# A nanobody against the helical face of a DUF982 protein

The binder covered a mostly helical surface on a DUF982 domain-containing protein from Rhizobiaceae. One helix offered a nonpolar stretch of alanine, valine, leucine and methionine, followed by an arginine and a glutamate. A neighbouring helix, a loop carrying an aspartate and a phenylalanine, and the target's amino terminus completed the site.

Target sequence: MIDRRAELGLWIPRLETILISRGVLSDDGELVAQVGSRFPKDVEDALDGFIENPIELMGLLKICRDACDGRPLSPAVLMAAHLMTREVLQALEAAGAIDFKH

Starting nanobody sequence: ELQLVESGGGLVQAGGSLTVSCAASGFTFSKSMMHWSRQAPGKERELVATIFRSGELYYADTVKGRFTISRDNAKNTLYLQMNSLKPEDTAMYYCARLSLRSILYGYWGQGTQVTVSG

Predicted structure:
């Protein structure tokens, strides 16, 4: 049995750290103002259209944060968010993510 | 323009098998995470099976061991092979690229009807 909320709780801080280091998120976890409708080049290349734009990414993060907070989500939404987050994290880590020793 | 056209549905007896197909165009199929969902009258839509860009697979517990999702990137076609069909598998089956739009708003194509009779 997969505990999707528990795995998201491990993955989301790691993903946020990567996004901060790539200039997508500020230290408070919000979209950087200079990031318009498009990702920075390195993030754009890594995601390769899987997440089309920063607004879609922020929508995914909101769902994942709700999951981590124990808020109600349908099983289908939780499963999809979990699967999508894994793909995003794998893509960004494969593109030369900063080595994280935490 | 993004298009997803489901086909291959029909009437089948319980215990039987059926394969439904999804022809995709308007996006890079091989780089997309694809899924099948289904909805029966009066029931919530269920995410049935997902195939990752890597080829990794996920199945709902209700179909695990009986259904197989696959893709042919050369033909831009997604498949769902359904074996050991039960009347409760009766539903409209939809394919989609996995996205926030498909999971939050239920935006799907026309679907293909699968009806399983006892």
């Amino acid at each position: 049995m997969i505990d999707r909320r528990a795995e998201l709780g491990l993955w989301i801080p790691r993903l946020e750290t990567i996004l901060i280091s790539r200039g997508v998120l500020s230290d408070d976890g919000e979209l950087v103002a200079q990031v318009g409708s498009r990702f920075p080049k390195d993030v754009e290349d890594a995601l390769d259209g899987f997440i089309e734009n920063p607004i879609e990414l922020m929508g995914l993060l909101k769902i994942c944060r709700d999951a981590c907070d124990g808020r109600p989500l349908s099983p289908a939404v939780l499963m999809a968010a979990h699967l999508m987050t894994r793909e995003v994290l794998q893509a960004l880590e494969a593109a030369g993510a900063i080595d994280f020793k935490h | 323009e993004l298009q997803l056209v489901e086909s291959g549905g029909g009437l089948v007896q319980a215990g039987g098998s059926l394969t439904v197909s999804c022809a995709a165009s308007g996006f890079t199929f091989s780089k997309s995470m694809m899924h099948w969902s289904r909805q029966a009258p009066g029931k919530e839509r269920e995410l049935v099976a997902t195939i990752f860009r890597s080829g990794e697979l996920y199945y709902a517990d209700t179909v695990k061991g009986r259904f197989t999702i696959s893709r042919d990137n050369a033909k831009n076609t997604l498949y769902l092979q359904m074996n050991s069909l039960k009347p409760e598998d009766t539903a409209m089956y939809y394919c989609a690229r996995l996205s926030l739009r498909s999971i939050l708003y239920g935006y799907w194509g026309q679907g293909t009807q699968v009806t399983v009779s006892g």

Every structure and binding outcome here came from a computed prediction, not a measurement. Residues are numbered sequentially along each chain, not by an antibody scheme. Each variant was made from, and compared with, the best design so far, called the template.

## Around the target's Phe50 and Glu87

With M33V applied, binding to the target was predicted to be enhanced. In CDR1, Met33 had rested against the target's Phe50, Leu83 and Glu87. Valine gave up Leu83 but kept the other two, and the binder's Tyr58 gained a hydrogen bond to the target's Arg4. A shorter, less flexible side chain may have let the surfaces settle together more easily. M33V entered the template.

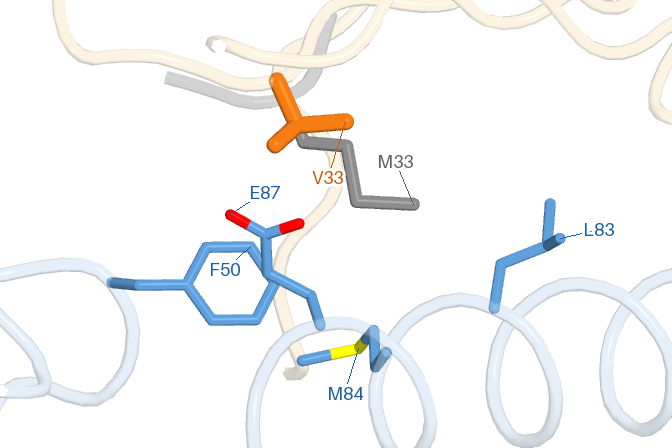
M33V, with the old side chain in gray, the new one in orange, and the target's Phe50, Leu83, Met84 and Glu87 in blue. Here and below, any dashes link polar atoms that lie close in one sampled model; only those that persist from model to model count as bonds in the text.

R53Y with L104W was predicted to make a far looser binder than the template. Arg53 in CDR2 had lain against the target's Phe50 and Glu87, forming a salt bridge with the latter and a hydrogen bond to the backbone of target Leu47. Leu104 in CDR3 had touched the target's Ile63. The variant could not be placed reliably. Losing the arginine's polar bonds was a plausible cause, though the bulky tryptophan may also have contributed.

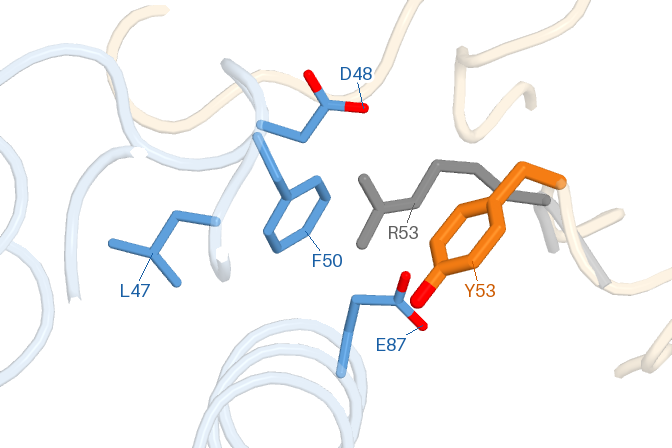
R53Y, laid onto the earlier design's pose, beside the target's Leu47, Asp48, Phe50 and Glu87.

## Along the helix carrying the target's Leu83

For L98V, predicted affinity fell steeply from the template's. Leu98 in CDR3 had nestled among the target's Ala80, Leu83 and Met84, a nonpolar patch on one face of the helix. No dependable pose emerged with valine, which is a carbon shorter and may have failed to reach that patch.

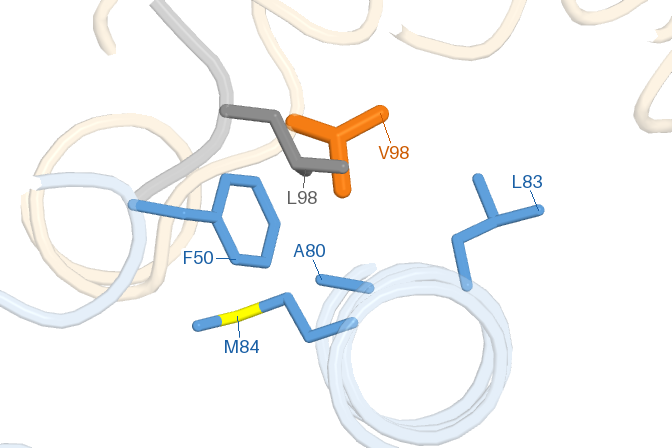
L98V beside the target's Phe50, Ala80, Leu83 and Met84.

The L98F variant showed greatly reduced binding in the prediction. Phenylalanine offered the same patch a larger nonpolar surface, yet the complex was again left uncertain. With both a smaller and a larger replacement faring badly, the site seemed to favor leucine's shape as well as its hydrophobicity.

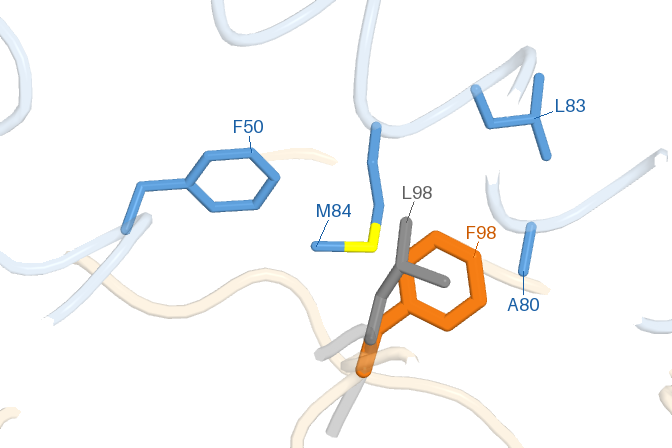
L98F with the target's Phe50, Ala80, Leu83 and Met84.

With F52H applied, binding was expected to be much weaker. Phe52 in CDR2 had lain across the target's Leu83 and Glu87, whereas the histidine variant had no trustworthy placement. A smaller, more polar ring was probably a poorer cover for the leucine.

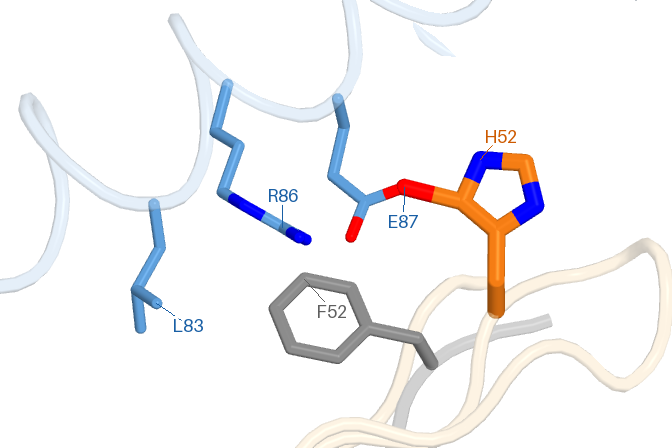
F52H near the target's Leu83, Arg86 and Glu87.

E56D with Y58D was predicted to make the nanobody a tighter binder. In CDR2, Asp56 preserved the salt bridge that glutamate had made with the target's Arg86. Tyr58 had hydrogen-bonded to the target's Arg4 and leaned on Met79 and Leu83. Asp58 lost Met79, kept Leu83 and formed a salt bridge with Arg4, while the binder's Thr50 also came against Leu83. Pairing a short acid with each arginine may explain the gain, although neither change was tested alone. Both were carried forward.

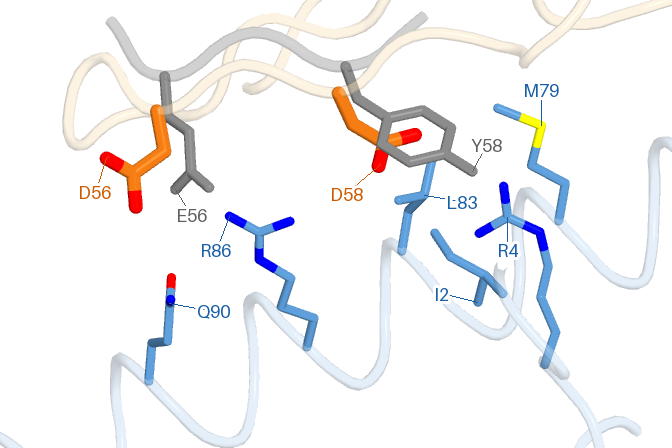
Y58D and E56D with target residues including Arg4, Met79, Leu83 and Arg86.

## The CDR1 and CDR3 contacts

For V33H with L100K, computed affinity dropped far below the template's. Val33 had met the target's Phe50 and Glu87, and Leu100 in CDR3 had lain over the target's Glu56 and Gly59. With both nonpolar side chains made polar, no reliable arrangement was found, and the loss could not be assigned to either change.

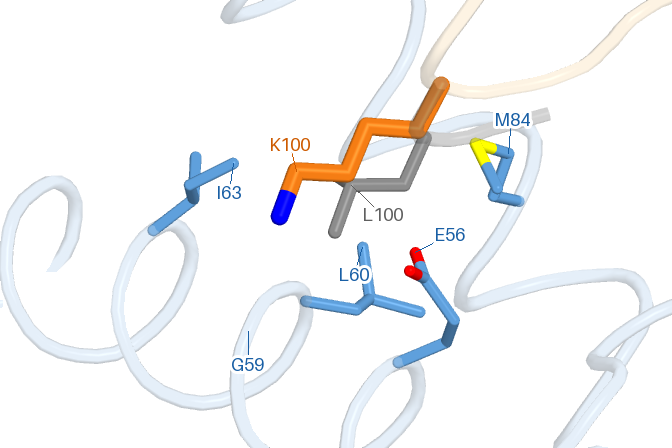
L100K beside the target's Glu56, Gly59, Leu60, Ile63 and Met84.

The variant carrying K31H and V33H showed reduced predicted binding. Lys31 in CDR1 had formed a salt bridge with the target's Asp48, but His31 found no lasting partner. His33 still touched Phe50 and Glu87. The binder's Arg53 switched its salt bridge from Glu87 to Asp48 and lost its backbone hydrogen bond. New contacts from the binder's Leu100 to target Ile63, and Leu104 to target Val77, apparently did not offset the disturbed polar network.

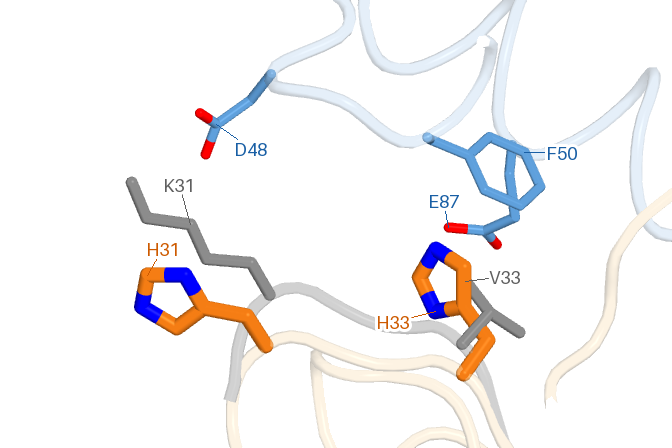
V33H and K31H near the target's Asp48, Phe50 and Glu87.

With V33M and L100I applied, modelled binding was sharply reduced. The restored methionine again reached the target's Leu83, as well as Phe50 and Glu87. Ile100 left the target's Glu56 and Gly59 for Leu60 and Met84, and the binder's framework Leu47 lost touch with target Ala76. Either change could have shifted how the binder sat.

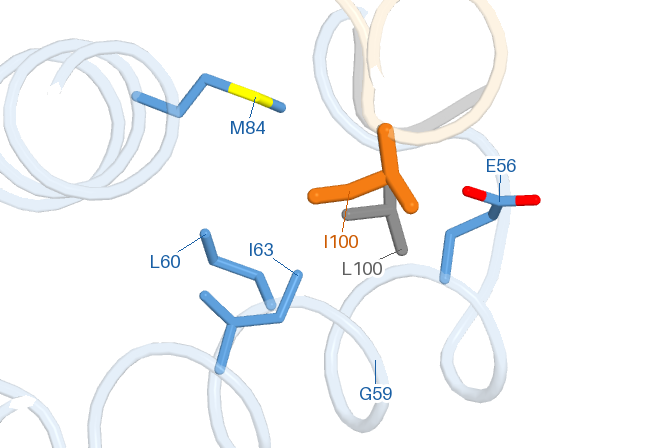
L100I with the target's Glu56, Gly59, Leu60, Ile63 and Met84.

V33I was predicted to make a much looser binder than the template. Isoleucine kept valine's partners, Phe50 and Glu87, but the binder's Leu47 lost the target's Ala76 and Ala80, and its Phe52 lost Glu87. One extra carbon may have been enough to prop other parts of the interface apart.

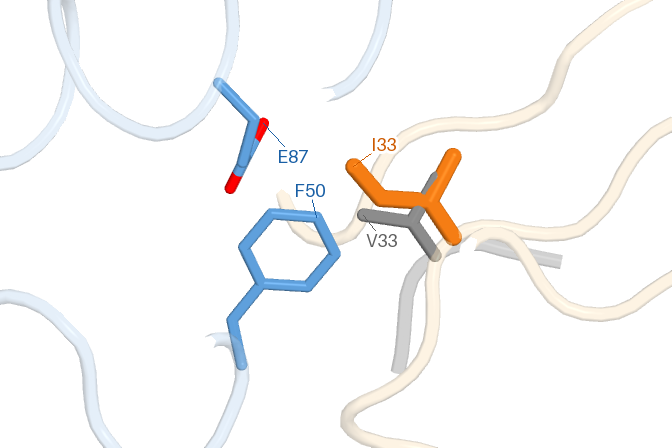
V33I beside the target's Phe50 and Glu87.

For S99Y, predicted affinity declined greatly. Ser99 in CDR3 had only grazed the target's Glu56 and Met84, and tyrosine merely brushed Met84. The binder's adjacent Leu100 lost Glu56 and picked up the target's Ile63 and Met84. The ring therefore seemed to displace the loop without earning a firm contact of its own.

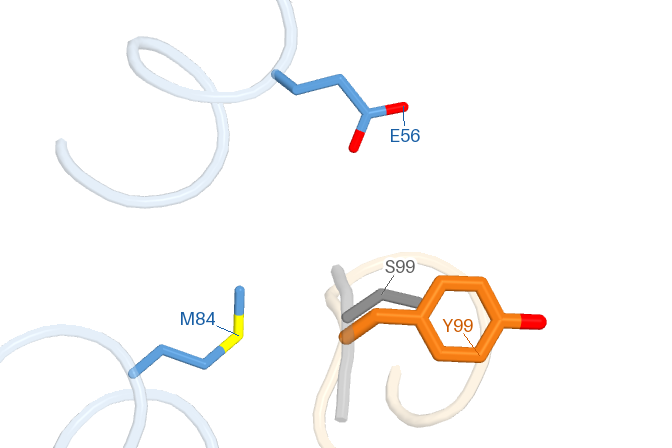
S99Y near the target's Glu56 and Met84.

The L100K variant showed far weaker computed binding. Lysine kept leucine's contact with the target's Gly59 and formed a salt bridge with its Glu56, while the binder's Leu47 lost target Ala76. The new ion pair may not have repaid the cost of drawing a charge out of water. This change was thus damaging even without V33H.

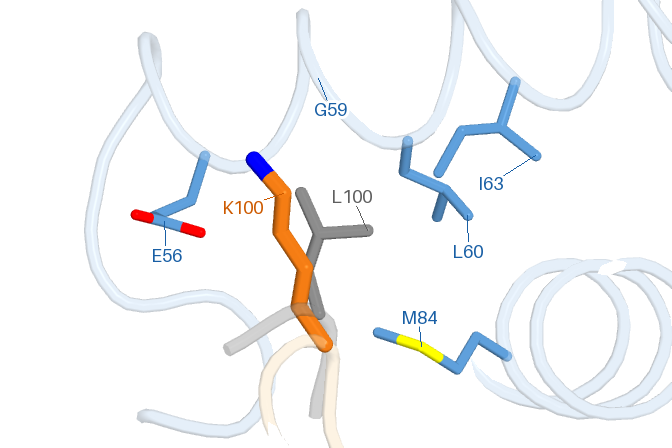
L100K and the target's Glu56, Gly59, Leu60, Ile63 and Met84.

## The CDR2 edge and the CDR3 loop

With L57T applied, binding was predicted to be stronger. Leu57 in CDR2 had made no consistent contact with the target, and threonine only skimmed its Arg86, so the contacts did not explain the gain. Threonine is more polar and favors extended backbones, and it may have steadied the segment between the binder's Asp56 and Asp58. L57T joined the template.

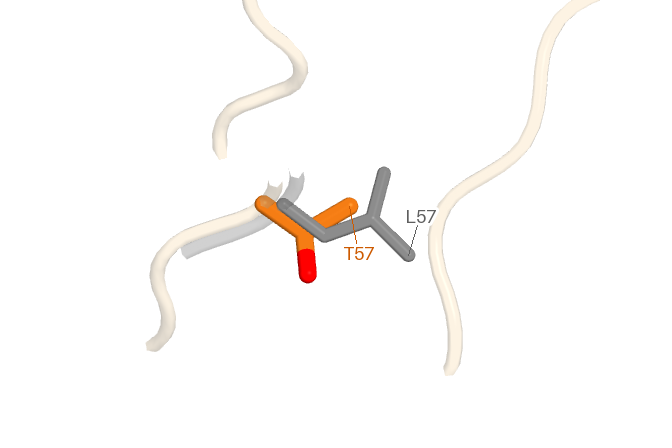
L57T, with no target residue close enough to be drawn.

D58Y with L100I was expected to make a far looser binder. Tyr58 spread over the target's Ile2, Arg4, Met79 and Leu83, but traded the Arg4 salt bridge for a hydrogen bond. Ile100 kept the target's Glu56 and exchanged Gly59 for Leu60 and Met84. The binder's Arg97 gained a salt bridge to target Glu52, while its Phe52 lost target Arg86. Broader contact did not help here, though the effects of the two changes could not be separated.

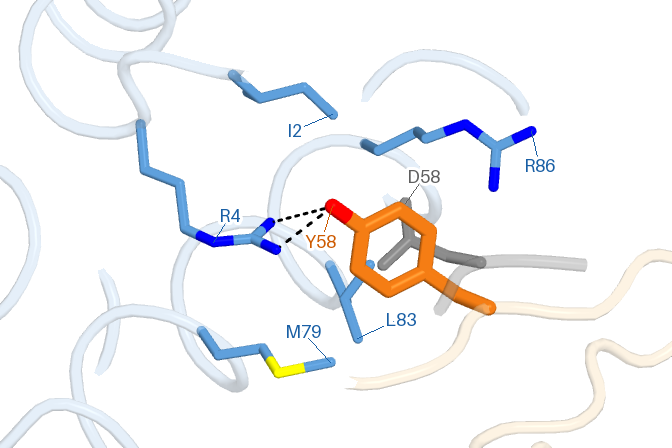
D58Y beside the target's Ile2, Arg4, Met79, Leu83 and Arg86.

For L100G, modelled affinity fell far short of the template's. Where leucine had covered the target's Glu56 and Gly59, glycine made only faint contact with Glu56 and Met84. The binder's Arg53 also lay less closely against Glu87, although its Arg97 paired with target Glu52. Removing the side chain probably left the shallow surface at Gly59 uncovered and made CDR3 more flexible.

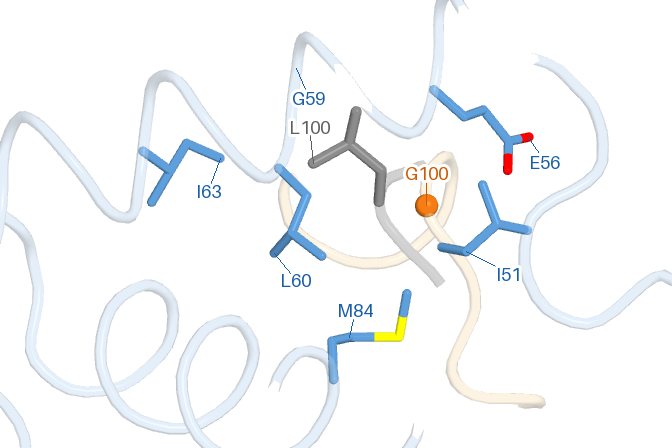
L100G with target residues including Glu56, Gly59, Leu60 and Met84.

## Near the target's Phe50, Met84 and Glu87

The V33P variant showed reduced binding in the prediction. Proline retained the contacts with the target's Phe50 and Glu87. The binder's Arg97 paired with target Glu52, and its Leu100 added target Leu60 and Met84, so no lost contact accounted for the decline. Proline is close to valine in size but lacks a backbone amide hydrogen, and it may have strained the local fold.

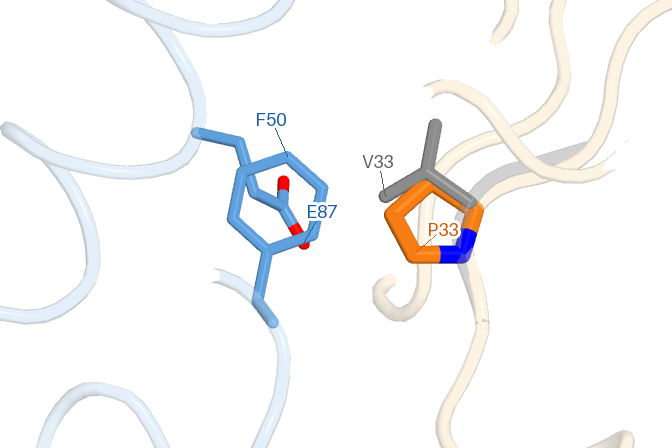
V33P beside the target's Phe50 and Glu87.

With S99D applied, predicted binding was roughly maintained. Aspartate, like serine, made only glancing contact with the target's Glu56 and Met84. The position appeared to tolerate a small side chain, even a charged one, where it had not tolerated tyrosine. The template kept Ser99.

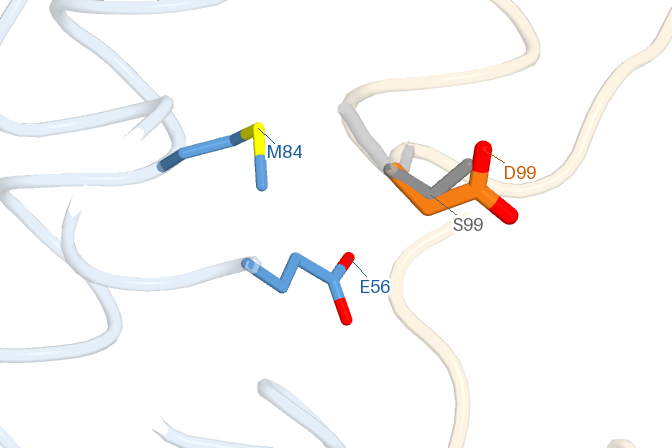
S99D near the target's Glu56 and Met84.

V33Y was predicted to loosen binding greatly. Tyrosine kept the target's Phe50 and Glu87 and added a hydrogen bond to Glu87. However, the binder's Arg53 no longer lay against either residue or bonded to the backbone of target Leu47. It turned to the target's Asp48, forming a salt bridge and a backbone hydrogen bond, while the binder's Arg97 paired with target Glu52. The ring probably crowded Arg53 out of place, echoing the shift seen with K31H and V33H.

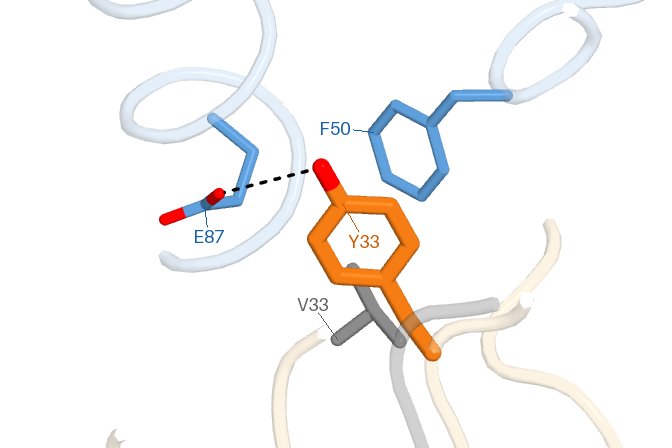
V33Y with the target's Phe50 and Glu87.

For V33I with S54D, predicted affinity declined from the template's. Ile33 still met the target's Phe50 and Glu87, and position 54 in CDR2 had no regular partner as either serine or aspartate. The binder's Phe52 lost Glu87, and its Arg53 lost both Phe50 and the backbone hydrogen bond. The decline was milder than for V33I alone, but the template had since acquired Thr57, so S54D could not be credited.

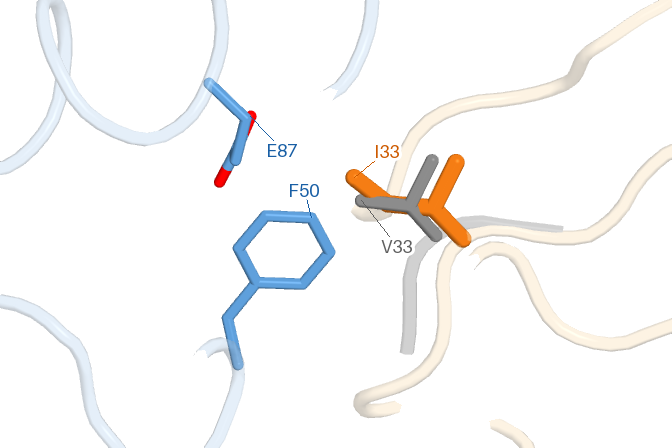
V33I near the target's Phe50 and Glu87.

## The whole interface

The best design carried M33V, E56D, L57T and Y58D. It was predicted to bind far better than the starting nanobody, with moderate confidence in the modelled interface.

Final sequence: ELQLVESGGGLVQAGGSLTVSCAASGFTFSKSVMHWSRQAPGKERELVATIFRSGDTDYADTVKGRFTISRDNAKNTLYLQMNSLKPEDTAMYYCARLSLRSILYGYWGQGTQVTVSG

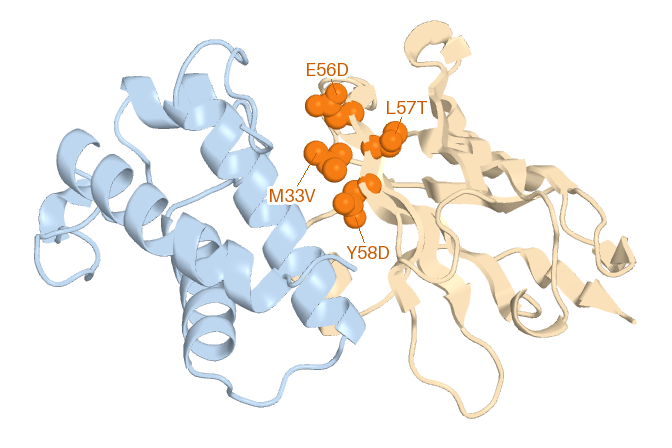
The final complex, with the target in pale blue, the binder in pale orange and the side chains that differ from the start as orange spheres.

The predictions favored a closely fitted nonpolar centre. The binder's Leu98 and Phe52, supported by its Leu47, Thr50 and Ile103, covered the target helix around Ala80, Leu83 and Met84, while its Leu100 lay over the target's Glu56 and Gly59. Around that centre they favored complementary charges, with the binder's Lys31 facing Asp48, Arg53 facing Glu87, Asp56 facing Arg86 and Asp58 facing Arg4. They preferred threonine to leucine at binder position 57, a small residue at 99, and compact valine at 33, which seemed to leave room for Phe52 and Arg53.

The predictions argued against larger residues or proline at binder position 33, resizing Leu98, histidine at 52, a bulky ring at 99, and lysine or glycine at 100. On this surface, an added hydrogen bond or salt bridge brought no predicted benefit when the change also unsettled the surrounding fit.